Student: The starting design is an 88-residue minibinder: SLPRKMPEALYRLLKRILREDYGDVIDRLAIGDSARIVPDVEWEGEVYEVTFALGMMPAPGSSDPRARQLEFFIFFRRLSPAERAARQ

Its target is the HicB-like antitoxin of toxin-antitoxin system domain-containing protein from Lactobacillaceae, or possibly one domain of it: MQAQMVTYPVILHPDNGEYNVEIPDINNDTWIRGTSAAQALILAKEVIGKTLAGLSELPPATPTNQLPVSDQDIQHLVTVDLSAFRLVEPAE

Here is the predicted structure of the unmutated complex.
């Protein structure tokens, strides 16, 4: 069992009491939105893991000082063990 | 590139689906409980795998210990043609 830890920035954009979640380095047809910042980060880790597991080349992480953010945005670095997602059974 | 915001019309549809089709799930959640609902939803010719991740929390700022507030997340992604074919 060999862990593969990756770290990516996640941006929470507040919007009328909710959060739109951006994962700048993972820009596919995925949207995440909801009412809880803590759950936003948990779900963002799931999206990162499911999107990147199985890829031979991973996107580079954008340094946080290069991200275009407003004063209201919340930046957070999330670390994900991709090995946990490679043999994951369907969710139930 | 710039962050993609969930289309407002789709988000409103998904919130309506949550309230109208899964209101019984919400009503049965006790404080501290969670639920996850993963339907496929068709919208404007595309099919989306939608996840409603629900958590029931104490209502903030309330003196009533039974007052509760639903926290939810909606995560969705467009299914590829191959994924749609596999799910038929």
């Amino acid at each position: 069992m060999q862990a593969q830890m990756v770290t990516y920035p996640v941006i929470l954009h507040p919007d009328n009491g909710e959060y739109n979640v951006e994962i700048p380095d993972i820009n596919n047809d995925t949207w995440i939105r909801g009412t809880s910042a803590a759950q936003a980060l948990i779900l963002a880790k799931e999206v990162i893991g499911k999107t990147l597991a199985g890829l031979s080349e991973l996107p580079p992480a954008t340094p946080t000082n290069q991200l275009p953010v407003s004063d209201q945005d919340i930046q957070h670095l999330v670390t994900v063990d991709l090995s946990a997602f490679r043999l994951v059974e369907p969710a139930e | 590139s710039l962050p993609r915001k969930m289309p407002e019309a789709l988000y409103r549809l998904l919130k309506r689906i949550l309230r109208e089709d899964y209101g019984d799930v919400i009503d049965r959640l006790a404080i501290g409980d969670s639920a996850r609902i993963v339907p496929d939803v068709e919208w404007e010719g595309e099919v989306y795998e939608v996840t409603f991740a629900l958590g029931m929390m104490p209502a903030p700022g309330s003196s009533d210990p039974r007052a509760r507030q639903l926290e939810f997340f909606i995560f969705f992604r467009r299914l590829s043609p191959a994924e749609r074919a596999a799910r038929q």

How does the binder sit?

Tutor: All the structures and outcomes here are computed predictions, and none is a measurement. Binder residues 72 to 78, in its fourth strand, pair backbone to backbone with target D29, W31, R33 and T35. From that strand, F73 and F75 reach toward a target helix carrying Q39, A40, L43 and V47. The binder's opening loop gathers around target W31, its first helix meets target E18 and R33, and its R36 forms a salt bridge with target E46.

Student: In that first helix, binder Y11 hydrogen-bonds to target E18 and rests against E18 and R33. What does Y11->Q do?

Tutor: The prediction hardly moves, and only gains are carried forward, so Y11 stays. Glutamine gives up E18 but touches and hydrogen-bonds to target R33, which loses its salt bridge with binder E8. These exchanges may roughly cancel.

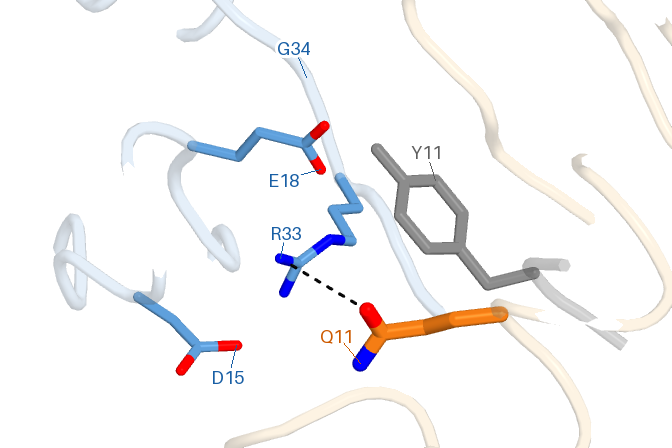
Y11->Q near target E18 and R33, with the old side chain gray, the new one orange and target residues blue. The close-ups each come from a single predicted structure, whose polar contacts are dashed; the discussion ignores those that don't recur across predictions.

Student: What about Y11->K with R78->S? Binder R78 holds target D29 through both its backbone and a salt bridge.

Tutor: That pair is a predicted loss. The binder cannot be placed reliably, so there are no contacts to explain it, and neither change can be blamed alone.

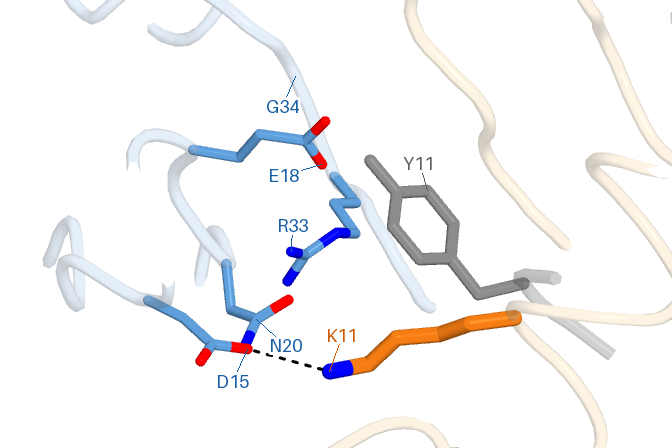
Y11->K, with target D15, E18 and R33.

Student: Suppose R78->V comes with I74->L, where binder I74 pairs its backbone with target R33?

Tutor: It comes out about level with the start. L74 keeps the backbone bond, while V78 has no lasting target contact. The hold on target D29 seems dispensable here, though a new hydrogen bond from binder R4 to the backbone of target N28 may compensate.

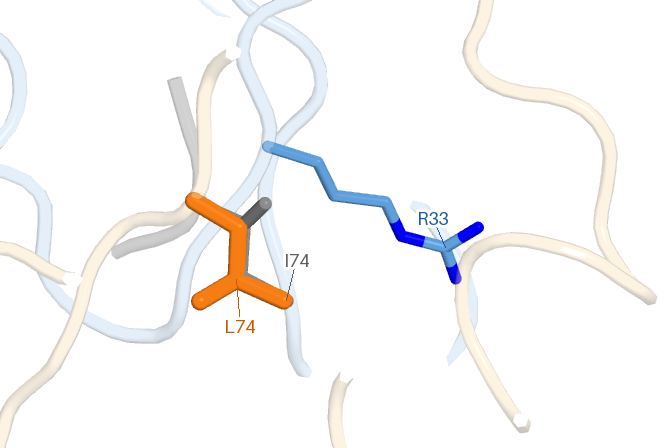
I74->L beside target R33.

Student: In the binder's loop, K5 forms a salt bridge with target D15, touches N20 and makes a backbone hydrogen bond to W31. How does K5->F fare?

Tutor: It brings a predicted gain and becomes the best design so far. F5 lies against target H13 and N20, and binder L2 and P3 pick up contacts with target W31. A flat ring probably suits this patch better than a flexible charged chain, and may help the loop settle.

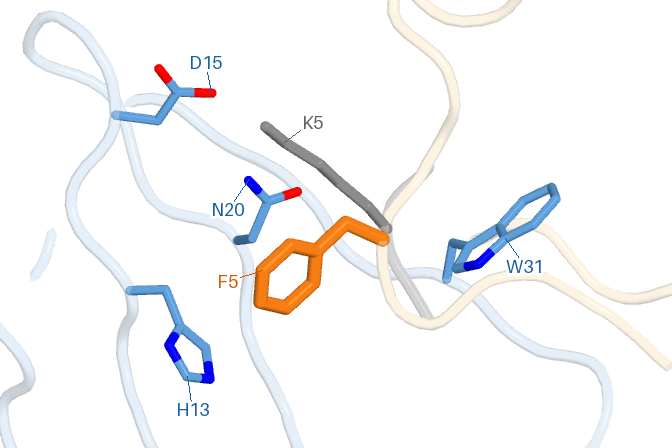
K5->F among target H13, D15, N20 and W31.

Student: Binder L2 now touches target D29 and W31. What if L2->V is combined with I74->S, at the backbone pairing with target R33?

Tutor: Neither gain nor loss is predicted, so both are left behind. V2 still reaches target W31, S74 only grazes the target strand, and binder R78 loses its backbone bond to target D29. The contacts do not explain why this costs so little.

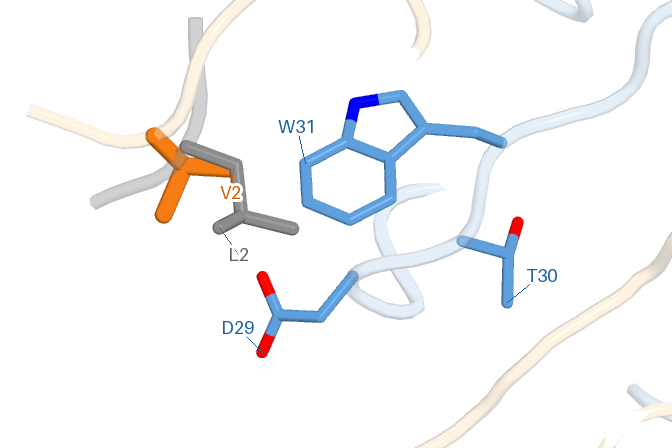
L2->V, with target D29, T30 and W31.

Student: Binder L10, in the first helix, also leans on target W31. And L10->Y?

Tutor: A large predicted loss follows, with no dependable placement of the binder. Perhaps the bigger, polar-tipped ring does not fit where leucine does, but no contacts are available to confirm that.

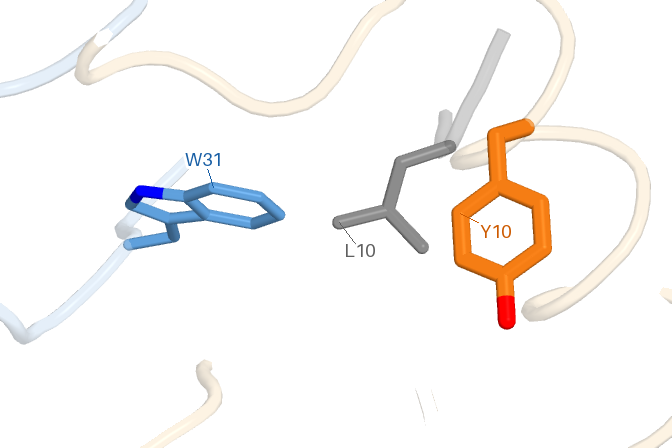
L10->Y next to target W31.

Student: P7 in the binder's loop is another neighbour of target W31. What happens with P7->L?

Tutor: The prediction is a loss, and how this design sits is uncertain. Proline restricts the backbone, so it may hold the loop in a shape that leucine cannot maintain.

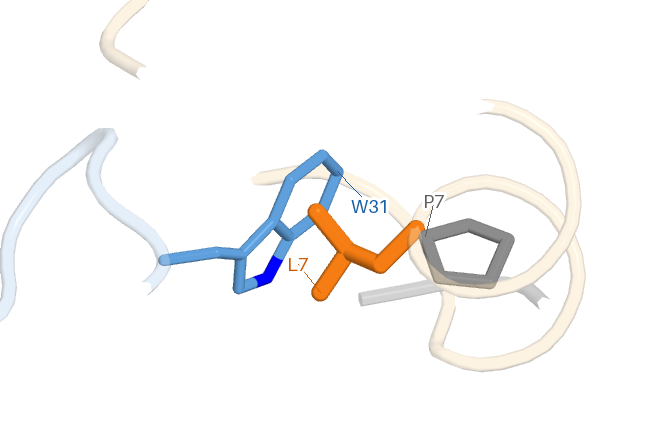
P7->L near target W31, with the variant overlaid on the earlier design's pose.

Student: Binder M6 and F76 both touch target W31, and F76 also pairs with its backbone. How about M6->W with F76->V?

Tutor: Together they give a predicted gain, and both join F5 in the best design so far. W6 spreads across target W31, I32 and R33, while V76 keeps both kinds of contact with W31. Binder K15 gains a salt bridge to target E18 as binder E8 loses its own to R33. Wider packing or valine's liking for strands could be responsible.

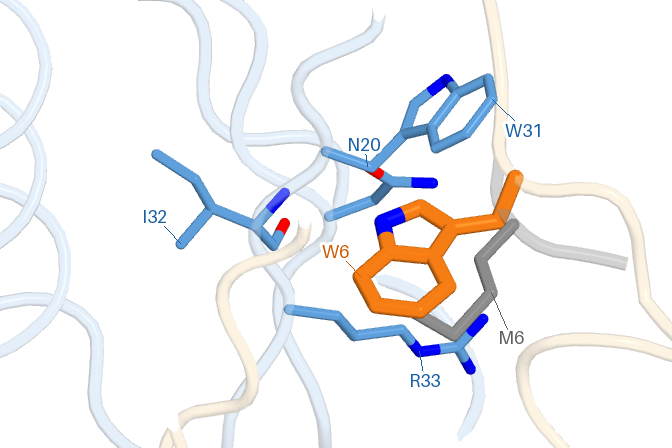
M6->W, with target W31, I32 and R33.

Student: Binder F73 lies between the target's strand and helix, touching I32, R33, G34, S36, Q39, A40 and L43. What comes of F73->R?

Tutor: The predicted loss is large. Arginine hydrogen-bonds to target Q39 but packs against only Q39 and L43. One polar bond probably cannot repay the lost packing and the cost of placing a charge in a largely nonpolar site.

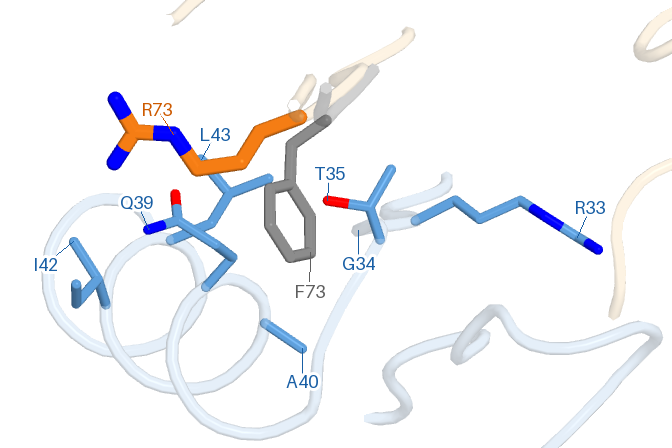
F73->R among target G34, Q39, A40 and L43.

Student: Binder P3 rests on target W31, and binder W6 spans target W31 to R33. What do P3->V and W6->M do together?

Tutor: They leave the prediction about where it was, so P3 and W6 remain. M6 touches only target W31, V3 adds a backbone hydrogen bond to it, and binder E8 regains target R33. This suggests tryptophan is not essential at position 6, although V3 could be masking a cost.

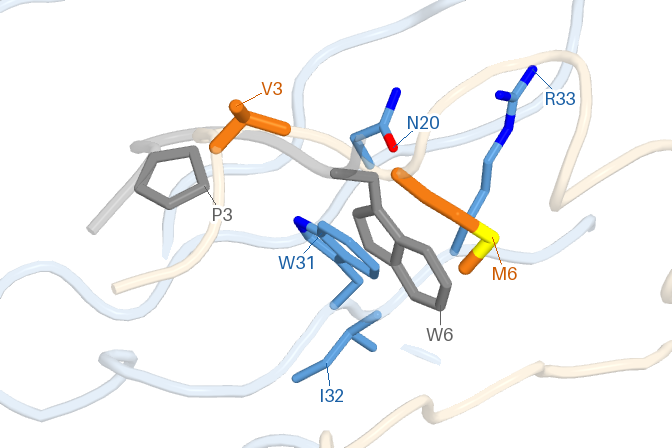
W6->M and P3->V, with target N20, W31, I32 and R33.

Student: In the best design so far, binder L2 contacts target D29. What about L2->P?

Tutor: This one registers a predicted loss. P2 makes no consistent target contact, and binder F75 slips off target V47. Since the valine design also gives up D29 at this position without harm, the cause may be proline's stiff backbone or losing touch with the target altogether.

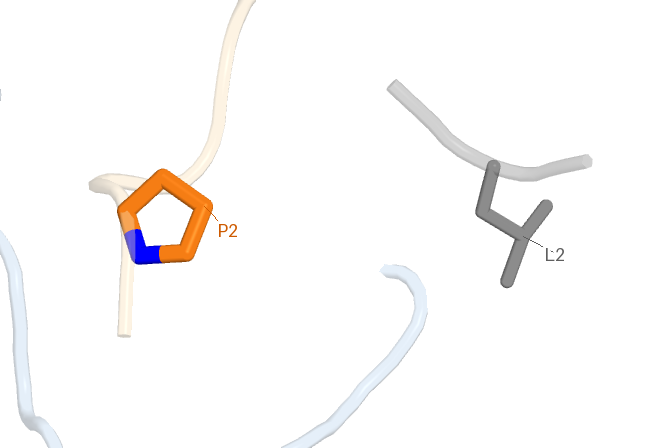
L2->P, with the old binder overlaid on the new pose and no target residue near enough to draw.

Student: Binder R36 bridges to target E46 while sitting near the like charge of target K50, and binder R78 holds target D29. How do R36->T and R78->G turn out?

Tutor: They produce a large predicted loss. T36 has no stable partner on the target and G78 keeps only the backbone bond, so two salt bridges disappear. The earlier tolerance of V78 points toward R36, but glycine may also loosen the strand, and this design cannot separate the two.

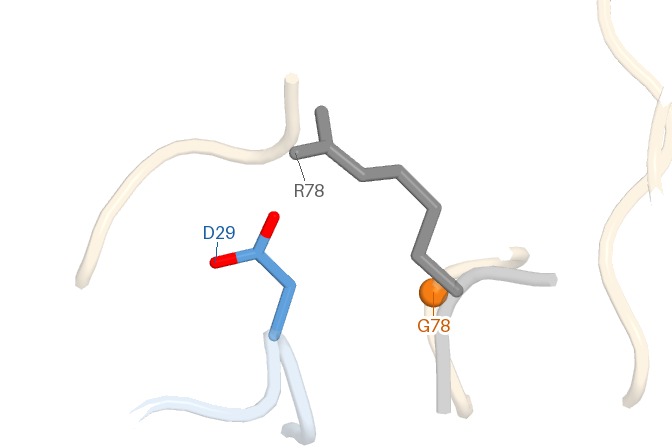
R78->G beside target D29.

Student: Binder F5 sits against target H13 and N20. What does F5->S do?

Tutor: The outcome is a large predicted loss. Serine merely brushes target W31, and the loop loses contacts from binder L2 to target D29 and from binder R4 to target E22. With the lysine comparison, this suggests that the ring anchors the surrounding loop.

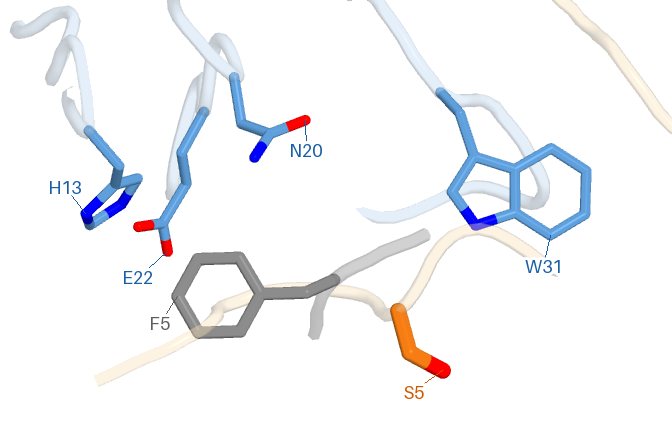
F5->S, with target H13, N20, E22 and W31.

Student: Binder E71 only skims target T35, S36 and Q39. And E71->R?

Tutor: A loss is predicted. R71 touches target S36 and hydrogen-bonds to Q39, while binder F73 loses S36. Arginine may disturb its neighbour's fit, but the contacts offer no clear explanation. Adding contacts does not necessarily improve a design.

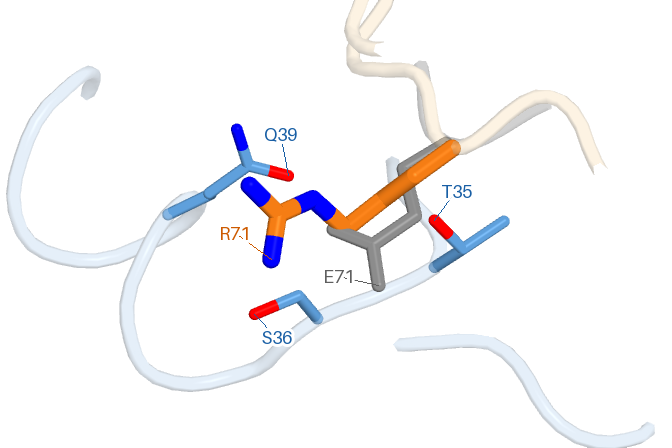
E71->R near target T35, S36 and Q39.

Student: Take W6->M with F73->V. Binder W6 covers target W31 to R33, and F73 reaches from that strand across to the target helix. What follows?

Tutor: A large predicted gain makes this the best design so far. V73 keeps target S36, Q39, A40 and L43 while releasing I32, R33 and G34. M6 and binder Y48 touch target W31, and binder E8 bridges to target R33 again. A compact, strand-favoring valine may let the two proteins seat more comfortably. W6->M brings no gain alongside P3->V, which makes V73 the likelier cause, though it never appears as a lone change.

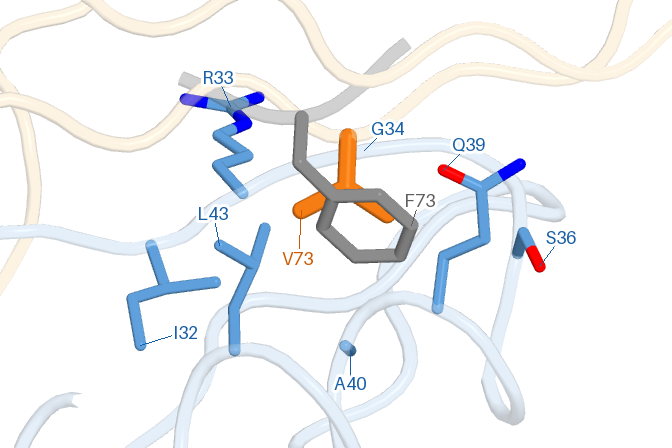
F73->V among target S36, Q39, A40 and L43.

Student: Binder M6 now rests on target W31, and G55, in the binder's third strand, scarcely reaches target Q39. What of M6->H with G55->S?

Tutor: The pair amounts to a predicted loss. H6 hydrogen-bonds to target N20 and S55 to target Q39, but binder L2 loses its packing and binder P3 its backbone bond to target W31. The new polar bonds may not make up for an unsettled loop, though either change could be at fault.

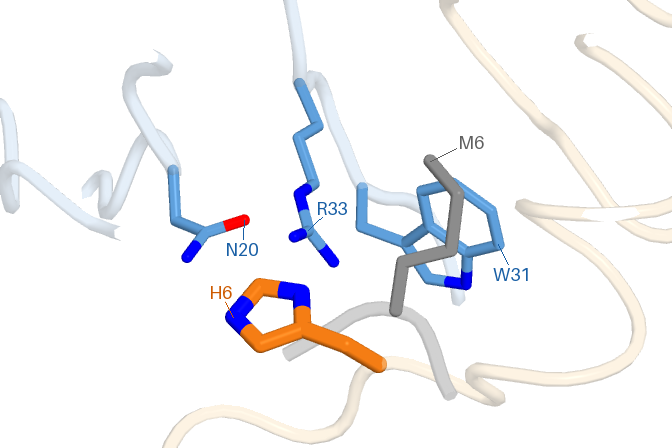
M6->H, with target N20, W31 and R33.

Student: Binder F75 contacts target T30, L43 and V47. How does F75->L do?

Tutor: It yields a predicted gain and is carried into the best design so far. Leucine keeps those partners and adds target I32. Its smaller, branched side chain probably fits this nonpolar space between strand and helix better than a rigid ring.

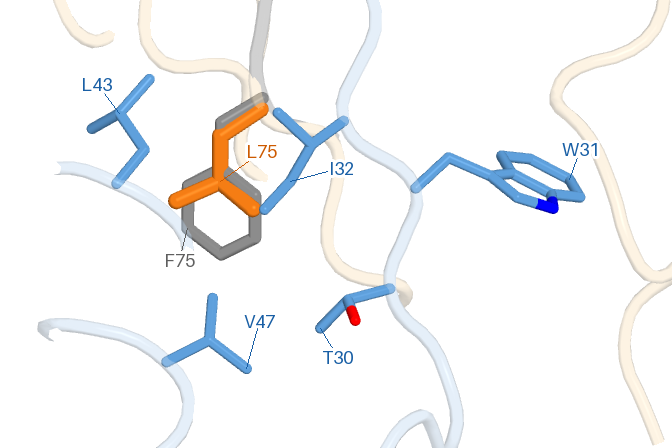
F75->L among target T30, I32, L43 and V47.

Student: Binder E8 forms a salt bridge with target R33, close to the like charge of target D15. What about E8->D?

Tutor: The prediction is essentially unchanged, and E8 stays. Aspartate keeps both the attraction and the nearby repulsion, so shortening the side chain seems to leave the balance intact.

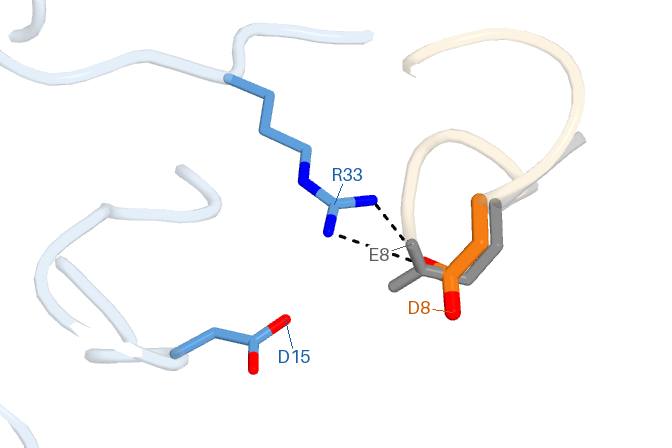
E8->D, with target D15 and R33.

Student: Binder D27 has no regular target contact, while binder F72 touches target T35 and pairs with its backbone. What do D27->E and F72->Y bring?

Tutor: The result is a predicted tie, so neither is kept. E27 still has no partner on the target, and Y72 retains target T35 while adding a hydrogen bond to target E18. That bond may do little more than replace bonds to water.

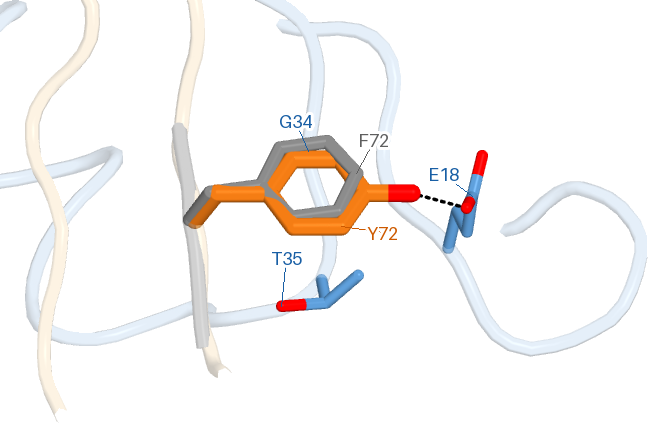
F72->Y near target E18, G34 and T35.

Student: Which design is best overall?

Tutor: The one carrying K5->F, F73->V, F75->L and F76->V, a large predicted gain over the start, with a confidently modelled interface: SLPRFMPEALYRLLKRILREDYGDVIDRLAIGDSARIVPDVEWEGEVYEVTFALGMMPAPGSSDPRARQLEFVILVRRLSPAERAARQ

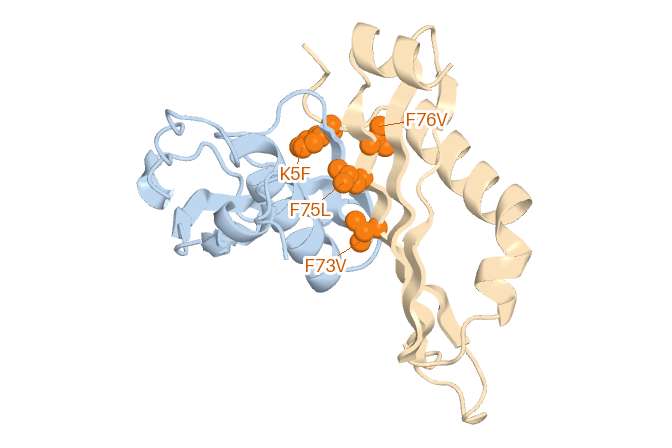
The whole final complex, with the target pale blue, the binder pale orange and the side chains that differ from the start as orange spheres.

Student: So what does this target want from a binder?

Tutor: The predictions favor a binder strand paired along target D29 to T35, with modest nonpolar side chains facing the target helix: valine at binder position 73 and leucine at 75. They also favor a nonpolar cluster around target W31, including binder L2, M6, P7, L10 and V76, and an aromatic ring at binder position 5 against target H13 and N20. The salt bridges from binder R36 to target E46 and from binder R78 to target D29 look worth keeping, although one design does without the latter.

The predictions disfavor arginine at binder positions 71 and 73, serine at 5, tyrosine at 10, proline at 2 and leucine in place of P7. Binder positions 8, 72 and 74 appear more forgiving. New side-chain hydrogen bonds repeatedly come without a predicted gain, so well-fitted nonpolar packing on a paired backbone looks like the first priority.